Reading a nanobody interface on a Trp-rich target, one substitution at a time

The starting design is a nanobody, a single antibody domain that meets its target mainly through three loops, CDR1, CDR2 and CDR3. The target is a TIGR02450 family Trp-rich protein from Alteromonadales. Residues in both chains are numbered sequentially along the sequences shown here.

Target sequence: MTQKNVVNPKHLLHSKWTAQQVVKKQKHFIVVELIVDDDNVVQACDIEAVINQQRQRIDWRLLKDKTVWLPGWK
Starting design: QVQLVESGGGLVQAGDSLRLSCAASGRASLLMVMAWFRQAPGKEREFVAAIDLLEDKPYYADSVRGRFTISKDNAKNTVNLRMNSLKSEDTAIYYCAASLIFNKNLYSRPEEYGYWGQGTQVTVSS

Predicted structure:
Amino acid sequence: MTQKNVVNPKHLLHSKWTAQQVVKKQKHFIVVELIVDDDNVVQACDIEAVINQQRQRIDWRLLKDKTVWLPGWK
Amino acid sequence: QVQLVESGGGLVQAGDSLRLSCAASGRASLLMVMAWFRQAPGKEREFVAAIDLLEDKPYYADSVRGRFTISKDNAKNTVNLRMNSLKSEDTAIYYCAASLIFNKNLYSRPEEYGYWGQGTQVTVSS
Repeated sequence: MTQKNVVNPKHLLHSKWTAQQVVKKQKHFIVVELIVDDDNVVQACDIEAVINQQRQRIDWRLLKDKTVWLPGWK
Repeated sequence: QVQLVESGGGLVQAGDSLRLSCAASGRASLLMVMAWFRQAPGKEREFVAAIDLLEDKPYYADSVRGRFTISKDNAKNTVNLRMNSLKSEDTAIYYCAASLIFNKNLYSRPEEYGYWGQGTQVTVSS
């Protein structure tokens, strides 16, 4: 059993995610922005909670953690 | 896991300067924000300063703006707080805090930080 999601930064923008633990009523998220370095390598992304449109910035590699994130809106 | 270790606290006189450091270890490369909070006896923990580690952008509480400078060391996972023109009101335990998540509207709230240091005492005598 793997503990990682397969995440491709080329397909990251507008991807949909579900938090495994709901905090602040925020369960469903969409990636709304990518933050890149000077070489156009993705470093971080902004995720937006569907319920209240609150944005958080995270290292995009955190989405690989299957114990925290599920791909899609589940 | 991220561990935070503060250093640089001490006893100084009003008007003096002091430099605090916070070293992050473990999975520190994933941190988005580091911050300083302080707590004086009988008071709640108070936001002092934060720095967006990706964009190198500082934020300050009004009570310290213009006197304190937060910065990161590009070669290390270390954040510094240079405190100039210290006053007796700055006496407190100073805590380093960090998060894997940066929320630009909530950075002053201690509940937004998942990692905390042990604290370092700063005492400013008059």

In the predicted complex, all three loops reach the target. From CDR1, the binder's L30 lies against the target's D59, and M32 covers R57, I58 and D59. From CDR2, L54 rests on I35 while E55 forms a salt bridge with R57. From CDR3, L100 meets L62, I101 sits on Q56 and I58, the backbone of F102 hydrogen-bonds with the backbone of R57, and E112 pairs with K24 in a salt bridge. The target's surface is therefore mixed: strand residues both greasy and charged, a helix offering R61 and L62, and a lysine in a loop.

Everything said here about structure and binding comes from computation, not from laboratory measurement. Each round tests one substitution on the working design, which changes only when a variant is predicted to be better.

1. Position 112, in CDR3, holds a glutamate whose negative charge meets the target's K24. Aspartate carries the same charge on a shorter side chain. Is this binder improved by E to D at position 112? It appears not; predicted binding worsens, and E112 stays. D112 makes no steady contact with the target, and the binder's own R109 now lies near K24, positive beside positive. The likely reason is reach: the shorter acid keeps the charge but loses the partner.

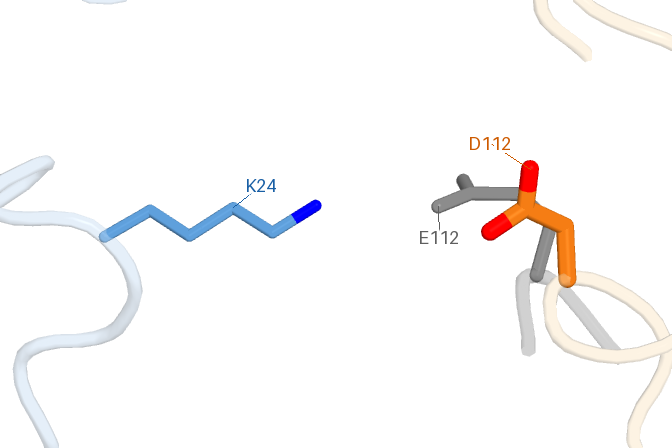
Close-up of E112D with the target's K24, showing the old side chain in gray, the new one in orange and the target in blue. Here and below, any dashes link polar atoms that lie close in one sampled model; the text goes by what most predictions agree on, which may be fewer bonds.

2. In CDR1, L30 lies against the target's D59. Isoleucine is just as greasy and about the same size, but branches differently. Is L to I at position 30 harmful or helpful? Harmful, apparently, and by a large margin in the prediction, so L30 remains. The model finds no dependable placement for this variant, so there are no new contacts to compare. The difference in side-chain shape may matter, but the contacts do not explain so large a drop.

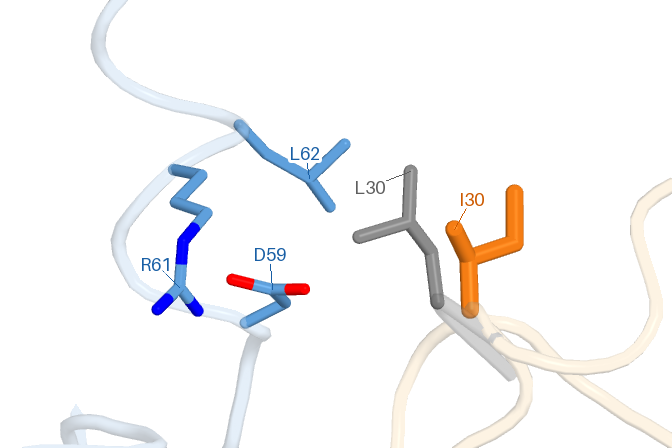
Close-up of L30I, with the target's D59, R61 and L62.

3. M32, also in CDR1, covers R57, I58 and D59 of the target with a flexible, nonpolar side chain. Arginine is long too, but positively charged. Is M to R at position 32 likely to strengthen binding? No, it probably weakens it greatly, and the working design keeps M32. The predicted complex loses its reliable arrangement. A plausible reason is that a charged group replaces a greasy one over I58, with the target's own positive R57 close by.

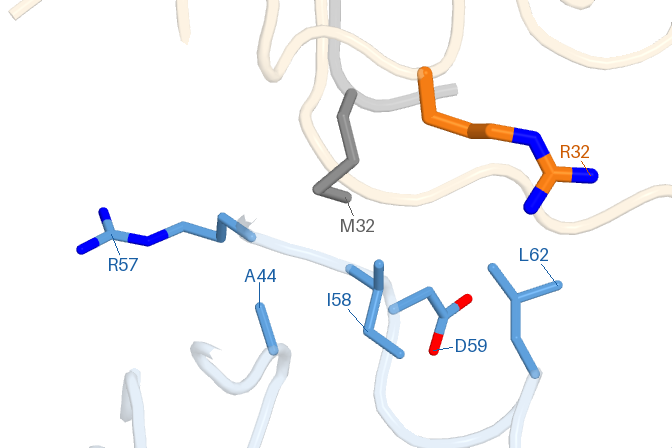
Close-up of M32R, with the target's A44, R57, I58, D59 and L62.

4. Back at position 30, the leucine still touches only D59. Tyrosine brings a larger, aromatic side chain. Is the binder improved by L to Y here? It appears so: the prediction is plainly better, and Y30 enters the working design. The new residue lies against D59 and also reaches R61 and L62 on the target's helix. The gain probably comes from size, since a broad ring can cover neighbors that leucine leaves alone.

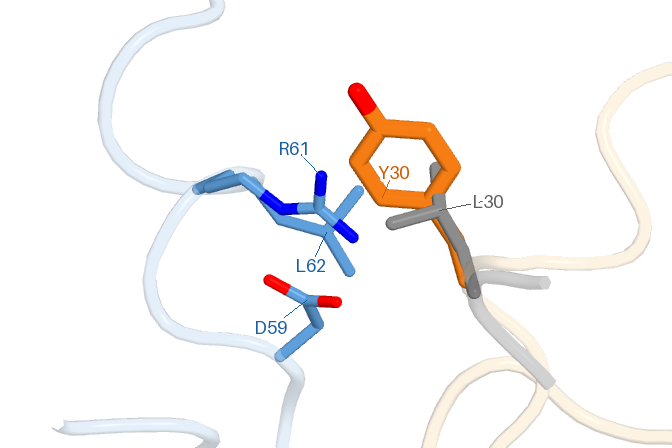
Close-up of L30Y, with the target's D59, R61 and L62.

5. In CDR2, L54 of the working design rests on the target's I35 and Q43. Aspartate is smaller and negatively charged. Is L to D at position 54 harmful or helpful? Harmful, apparently, with a large predicted loss, so L54 stays. No trustworthy pose emerges, and the new contacts cannot be read. The likely trouble is that a charged group makes a poor replacement for a greasy one against I35.

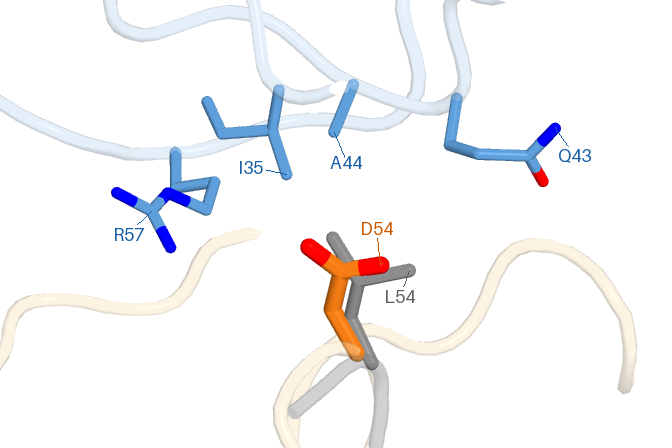
Close-up of L54D, laid onto the earlier design's pose, with the target's I35, Q43, A44 and R57.

6. The same leucine, still against I35 and Q43, can instead give way to a bulky aromatic residue. Is L to Y at position 54 likely to strengthen binding? No, it probably weakens it, again by a wide margin, and leucine is retained. The model cannot place this variant with confidence either. Tyrosine carries no charge, so charge cannot be the whole story at this position; its greater bulk may be what fits badly.

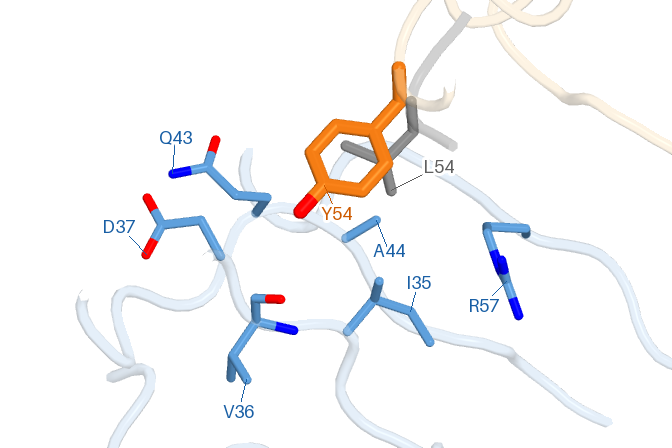
Close-up of L54Y, with the target's I35, V36, D37, Q43, A44 and R57.

7. Glutamate at position 54 would be closer to leucine in length than aspartate is, and would put a second acid beside the binder's E55, which already pairs with R57. Is the binder improved by L to E, given that L54 touches I35 and Q43? It appears not; predicted binding is far worse, and L54 is kept. Once more the pose is unreliable. As with aspartate, the probable cost is a charge where the target's I35 favors a greasy partner.

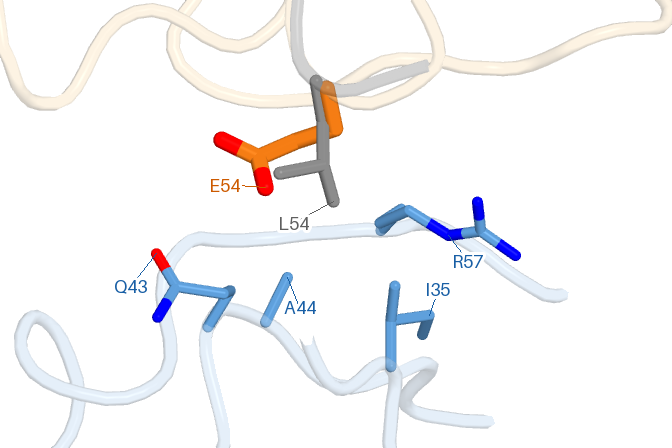
Close-up of L54E, laid onto the earlier design's pose, with the target's I35, Q43, A44 and R57.

8. Y30 now spans D59, R61 and L62. Asparagine is small and polar, and could hydrogen-bond with the acidic D59. Is Y to N at position 30 harmful or helpful? Harmful, apparently: the prediction is plainly worse, and Y30 holds its place. N30 does form a hydrogen bond to D59, and it still touches D59 and L62, but contact with R61 is gone. One polar bond seems not to repay the loss of the larger ring's coverage.

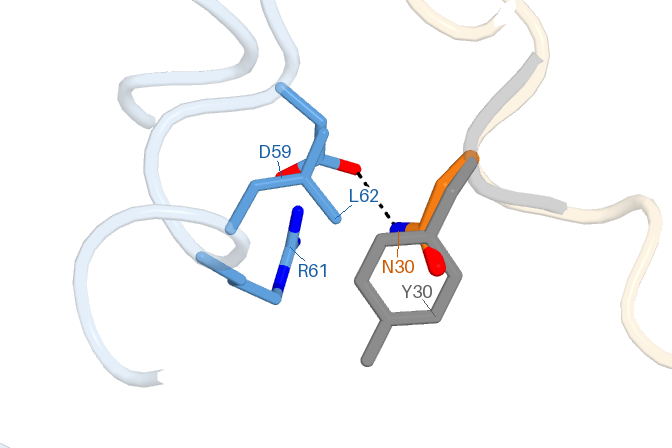
Close-up of Y30N, with the target's D59, R61 and L62.

9. M32 continues to cover R57, I58 and D59. Glutamine is similar in length and has no charge, but its end is polar. Is M to Q at position 32 likely to strengthen binding? No, it probably weakens it severely, so methionine remains. The prediction offers no firm pose from which to read contacts. Since this replacement is uncharged, lost greasiness is the more likely common thread with arginine at the same position.

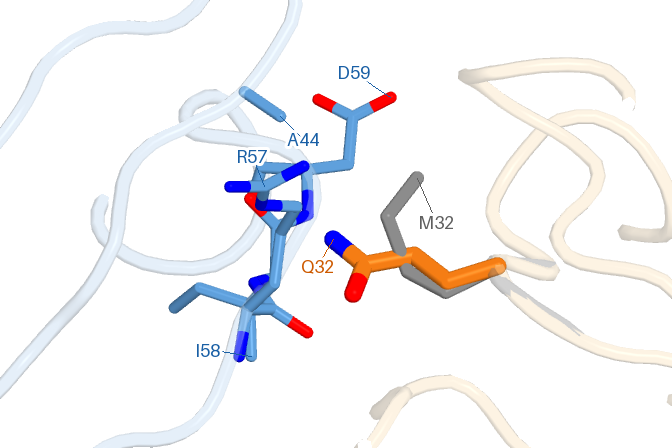
Close-up of M32Q, laid onto the earlier design's pose, with the target's A44, R57, I58 and D59.

10. In CDR3, L100 meets the target's L62, one greasy residue against another. Glutamine would make that pairing half polar. Is the binder improved by L to Q at position 100? It appears not; the prediction hardly moves, and the working design keeps L100. Q100 still lies against L62. Contact there apparently does not depend on a greasy side chain, perhaps because glutamine is long enough to cover the same neighbor.

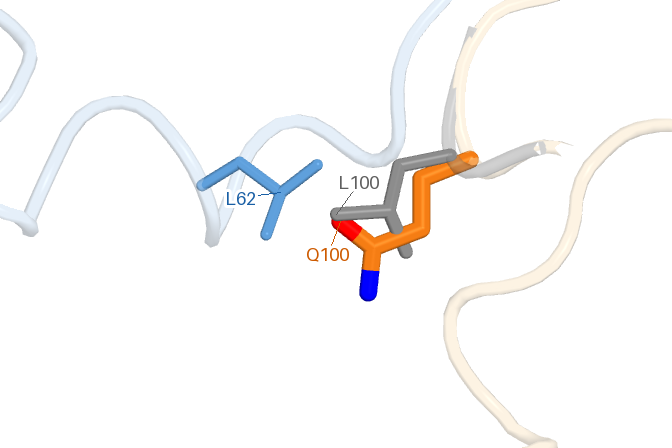
Close-up of L100Q, with the target's L62.

11. F102 contributes a hydrogen bond between its backbone and that of the target's R57. Glutamate would leave the backbone in place and bring a negative charge near that arginine. Is F to E at position 102 harmful or helpful? Harmful, apparently, and the predicted loss is large, so F102 stays. The backbone bond survives, while the binder's K104 comes close to R57, like charge near like. The bond alone is evidently not enough in the model; losing the large aromatic side chain may be the cost.

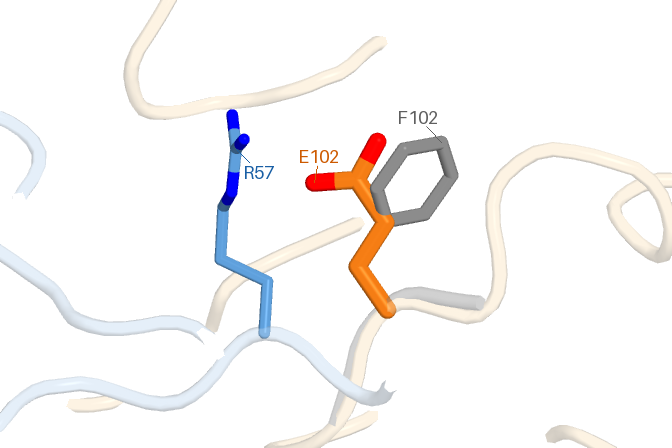
Close-up of F102E, with the target's R57.

12. R27, in CDR1, makes only marginal contact with the target's L62. Glutamine removes its positive charge and shortens it. Is R to Q at position 27 likely to strengthen binding? No, probably neutral, and R27 is left in place. Q27 has no steady contact with the target. With so little touching before, there was little to lose.

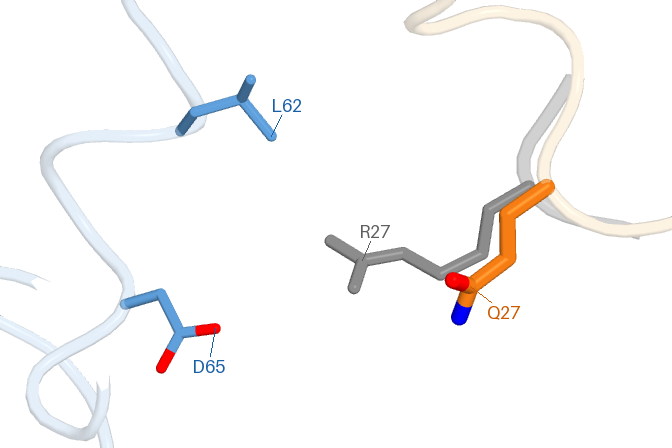
Close-up of R27Q, with the target's L62 and D65.

13. I101, in CDR3, sits on the target's Q56 and I58, one polar and one greasy. Threonine is smaller and carries a hydroxyl group. Is the binder improved by I to T at position 101? It appears not; nothing much changes in the prediction, and isoleucine is kept. T101 touches the same two residues. A little polarity seems tolerable beside Q56, though it brings no visible gain.

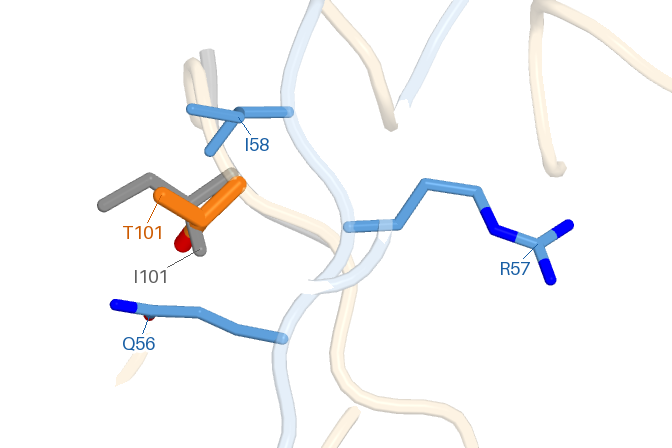
Close-up of I101T, with the target's Q56, R57 and I58.

14. Tyrosine at the same position also has a hydroxyl group, but on a much larger aromatic side chain. Is I to Y at position 101, where isoleucine meets Q56 and I58, harmful or helpful? Helpful, apparently: the prediction is plainly better, and Y101 joins Y30 in the working design. The residues touched are still Q56 and I58, so the contact list does not account for the gain. A side chain both broad and partly polar may simply suit this mixed pair.

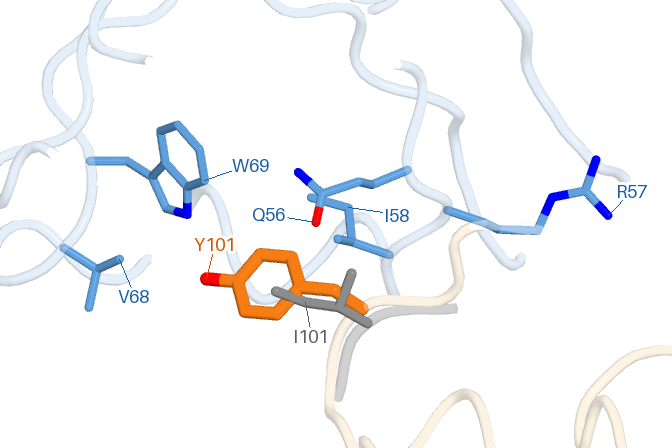
Close-up of I101Y, with the target's Q56, R57, I58, V68 and W69.

15. Phenylalanine keeps the ring of Y101 and removes only its hydroxyl group, which makes this a clean comparison over Q56 and I58. Is Y to F at position 101 likely to strengthen binding? No, it probably weakens it plainly, and Y101 stays. F101 touches the same two residues. Since the hydroxyl group is the only difference, its polarity appears to be worth something here, although the contacts do not show how.

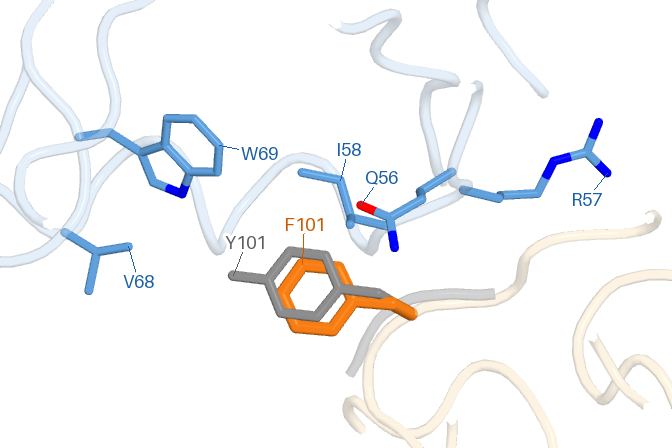
Close-up of Y101F, with the target's Q56, R57, I58, V68 and W69.

16. The same removal can be tried at position 30, where the tyrosine lies against D59, R61 and L62. Is the binder improved by Y to F there? It appears not; the prediction stays about level, and Y30 is retained. F30 reaches all three of the same residues. In this place the ring seems to do the work, with the hydroxyl group adding little.

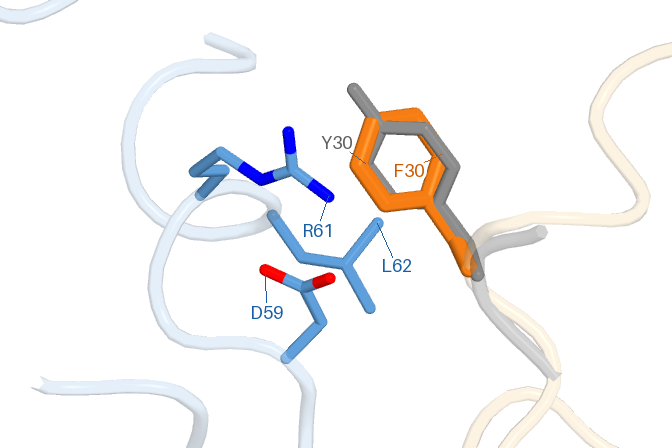
Close-up of Y30F, with the target's D59, R61 and L62.

17. Tryptophan would extend the aromatic surface at position 101 beyond that of tyrosine, which touches Q56 and I58. Is Y to W harmful or helpful? Harmful, apparently, with a large predicted drop, so Y101 remains. Yet W101 touches more of the target, adding I47 and W69 to the original pair. More contact is not better binding in this prediction; the extra bulk may cost more than it earns.

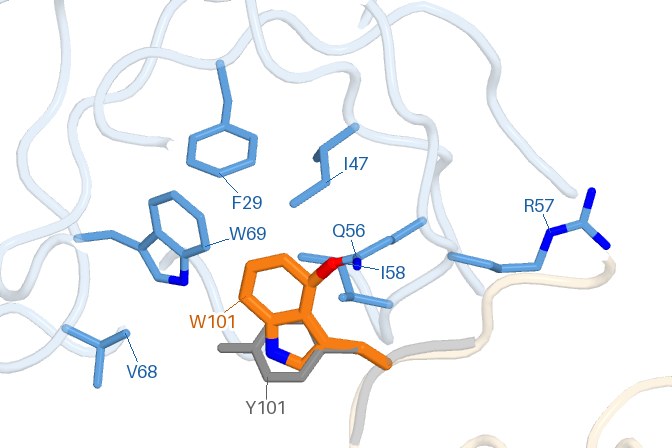
Close-up of Y101W, with the target's F29, I47, Q56, R57, I58, V68 and W69.

18. F102 still offers its backbone to the backbone of R57. Valine is greasy like phenylalanine, but smaller and not aromatic. Is F to V at position 102 likely to strengthen binding? No, it probably weakens it greatly, and F102 is kept. The backbone bond persists, and there are even additions: the binder's R27 forms a salt bridge with D65, and N103 touches and hydrogen-bonds to Q56. None of this offsets the change, which suggests that the size of the phenylalanine matters.

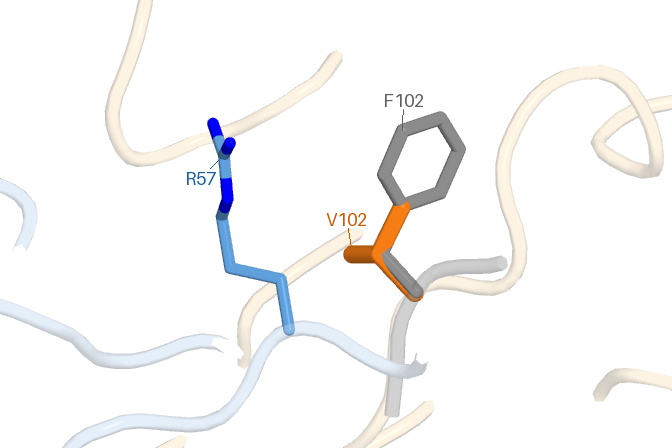
Close-up of F102V, with the target's R57.

The best design overall is the working design as it now stands, carrying L to Y at position 30 and I to Y at position 101. It is predicted to be far better than the starting design, and its modelled interface is confident.

Final design: QVQLVESGGGLVQAGDSLRLSCAASGRASYLMVMAWFRQAPGKEREFVAAIDLLEDKPYYADSVRGRFTISKDNAKNTVNLRMNSLKSEDTAIYYCAASLYFNKNLYSRPEEYGYWGQGTQVTVSS

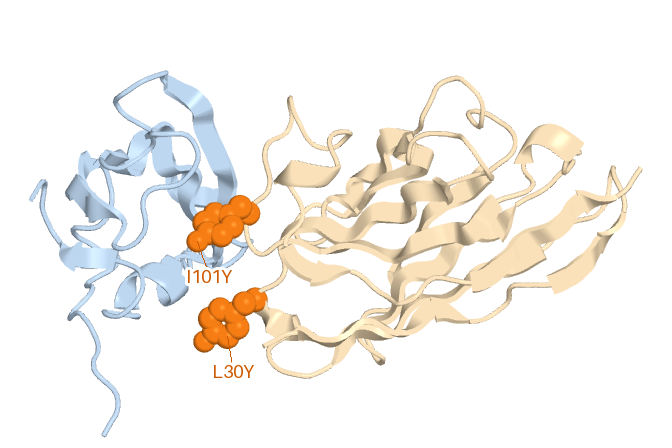
The whole final complex, with the target in pale blue, the binder in pale orange and the side chains that differ from the start as orange spheres.

What does this target want from a binder? The predictions favor a broad aromatic side chain at position 30, lying across D59, R61 and L62; tyrosine and phenylalanine serve about equally, while isoleucine and asparagine fall short. Position 32 favors methionine over R57, I58 and D59, and both polar replacements tried there do badly. Position 54 favors leucine against I35; acids and tyrosine are all predicted to be much worse, so both charge and bulk are best avoided.

In CDR3, position 101 favors tyrosine over Q56 and I58. It does better than the smaller isoleucine, the less polar phenylalanine and the bulkier tryptophan. Position 102 favors phenylalanine, whose value seems to go beyond its backbone bond with R57, though the contacts do not reveal why. Position 112 wants an acid long enough to reach K24, which means glutamate rather than aspartate.

Other positions leave more freedom or more doubt. Leucine and glutamine look interchangeable at position 100, and position 27 matters little. E55, paired with R57, and N103, whose side chain hydrogen-bonds to the backbone of R55 in the final model, look useful but were never varied. The broader lesson is to match each side chain to its neighbors in size and polarity, and not to count contacts or preserved hydrogen bonds as proof of a better binder.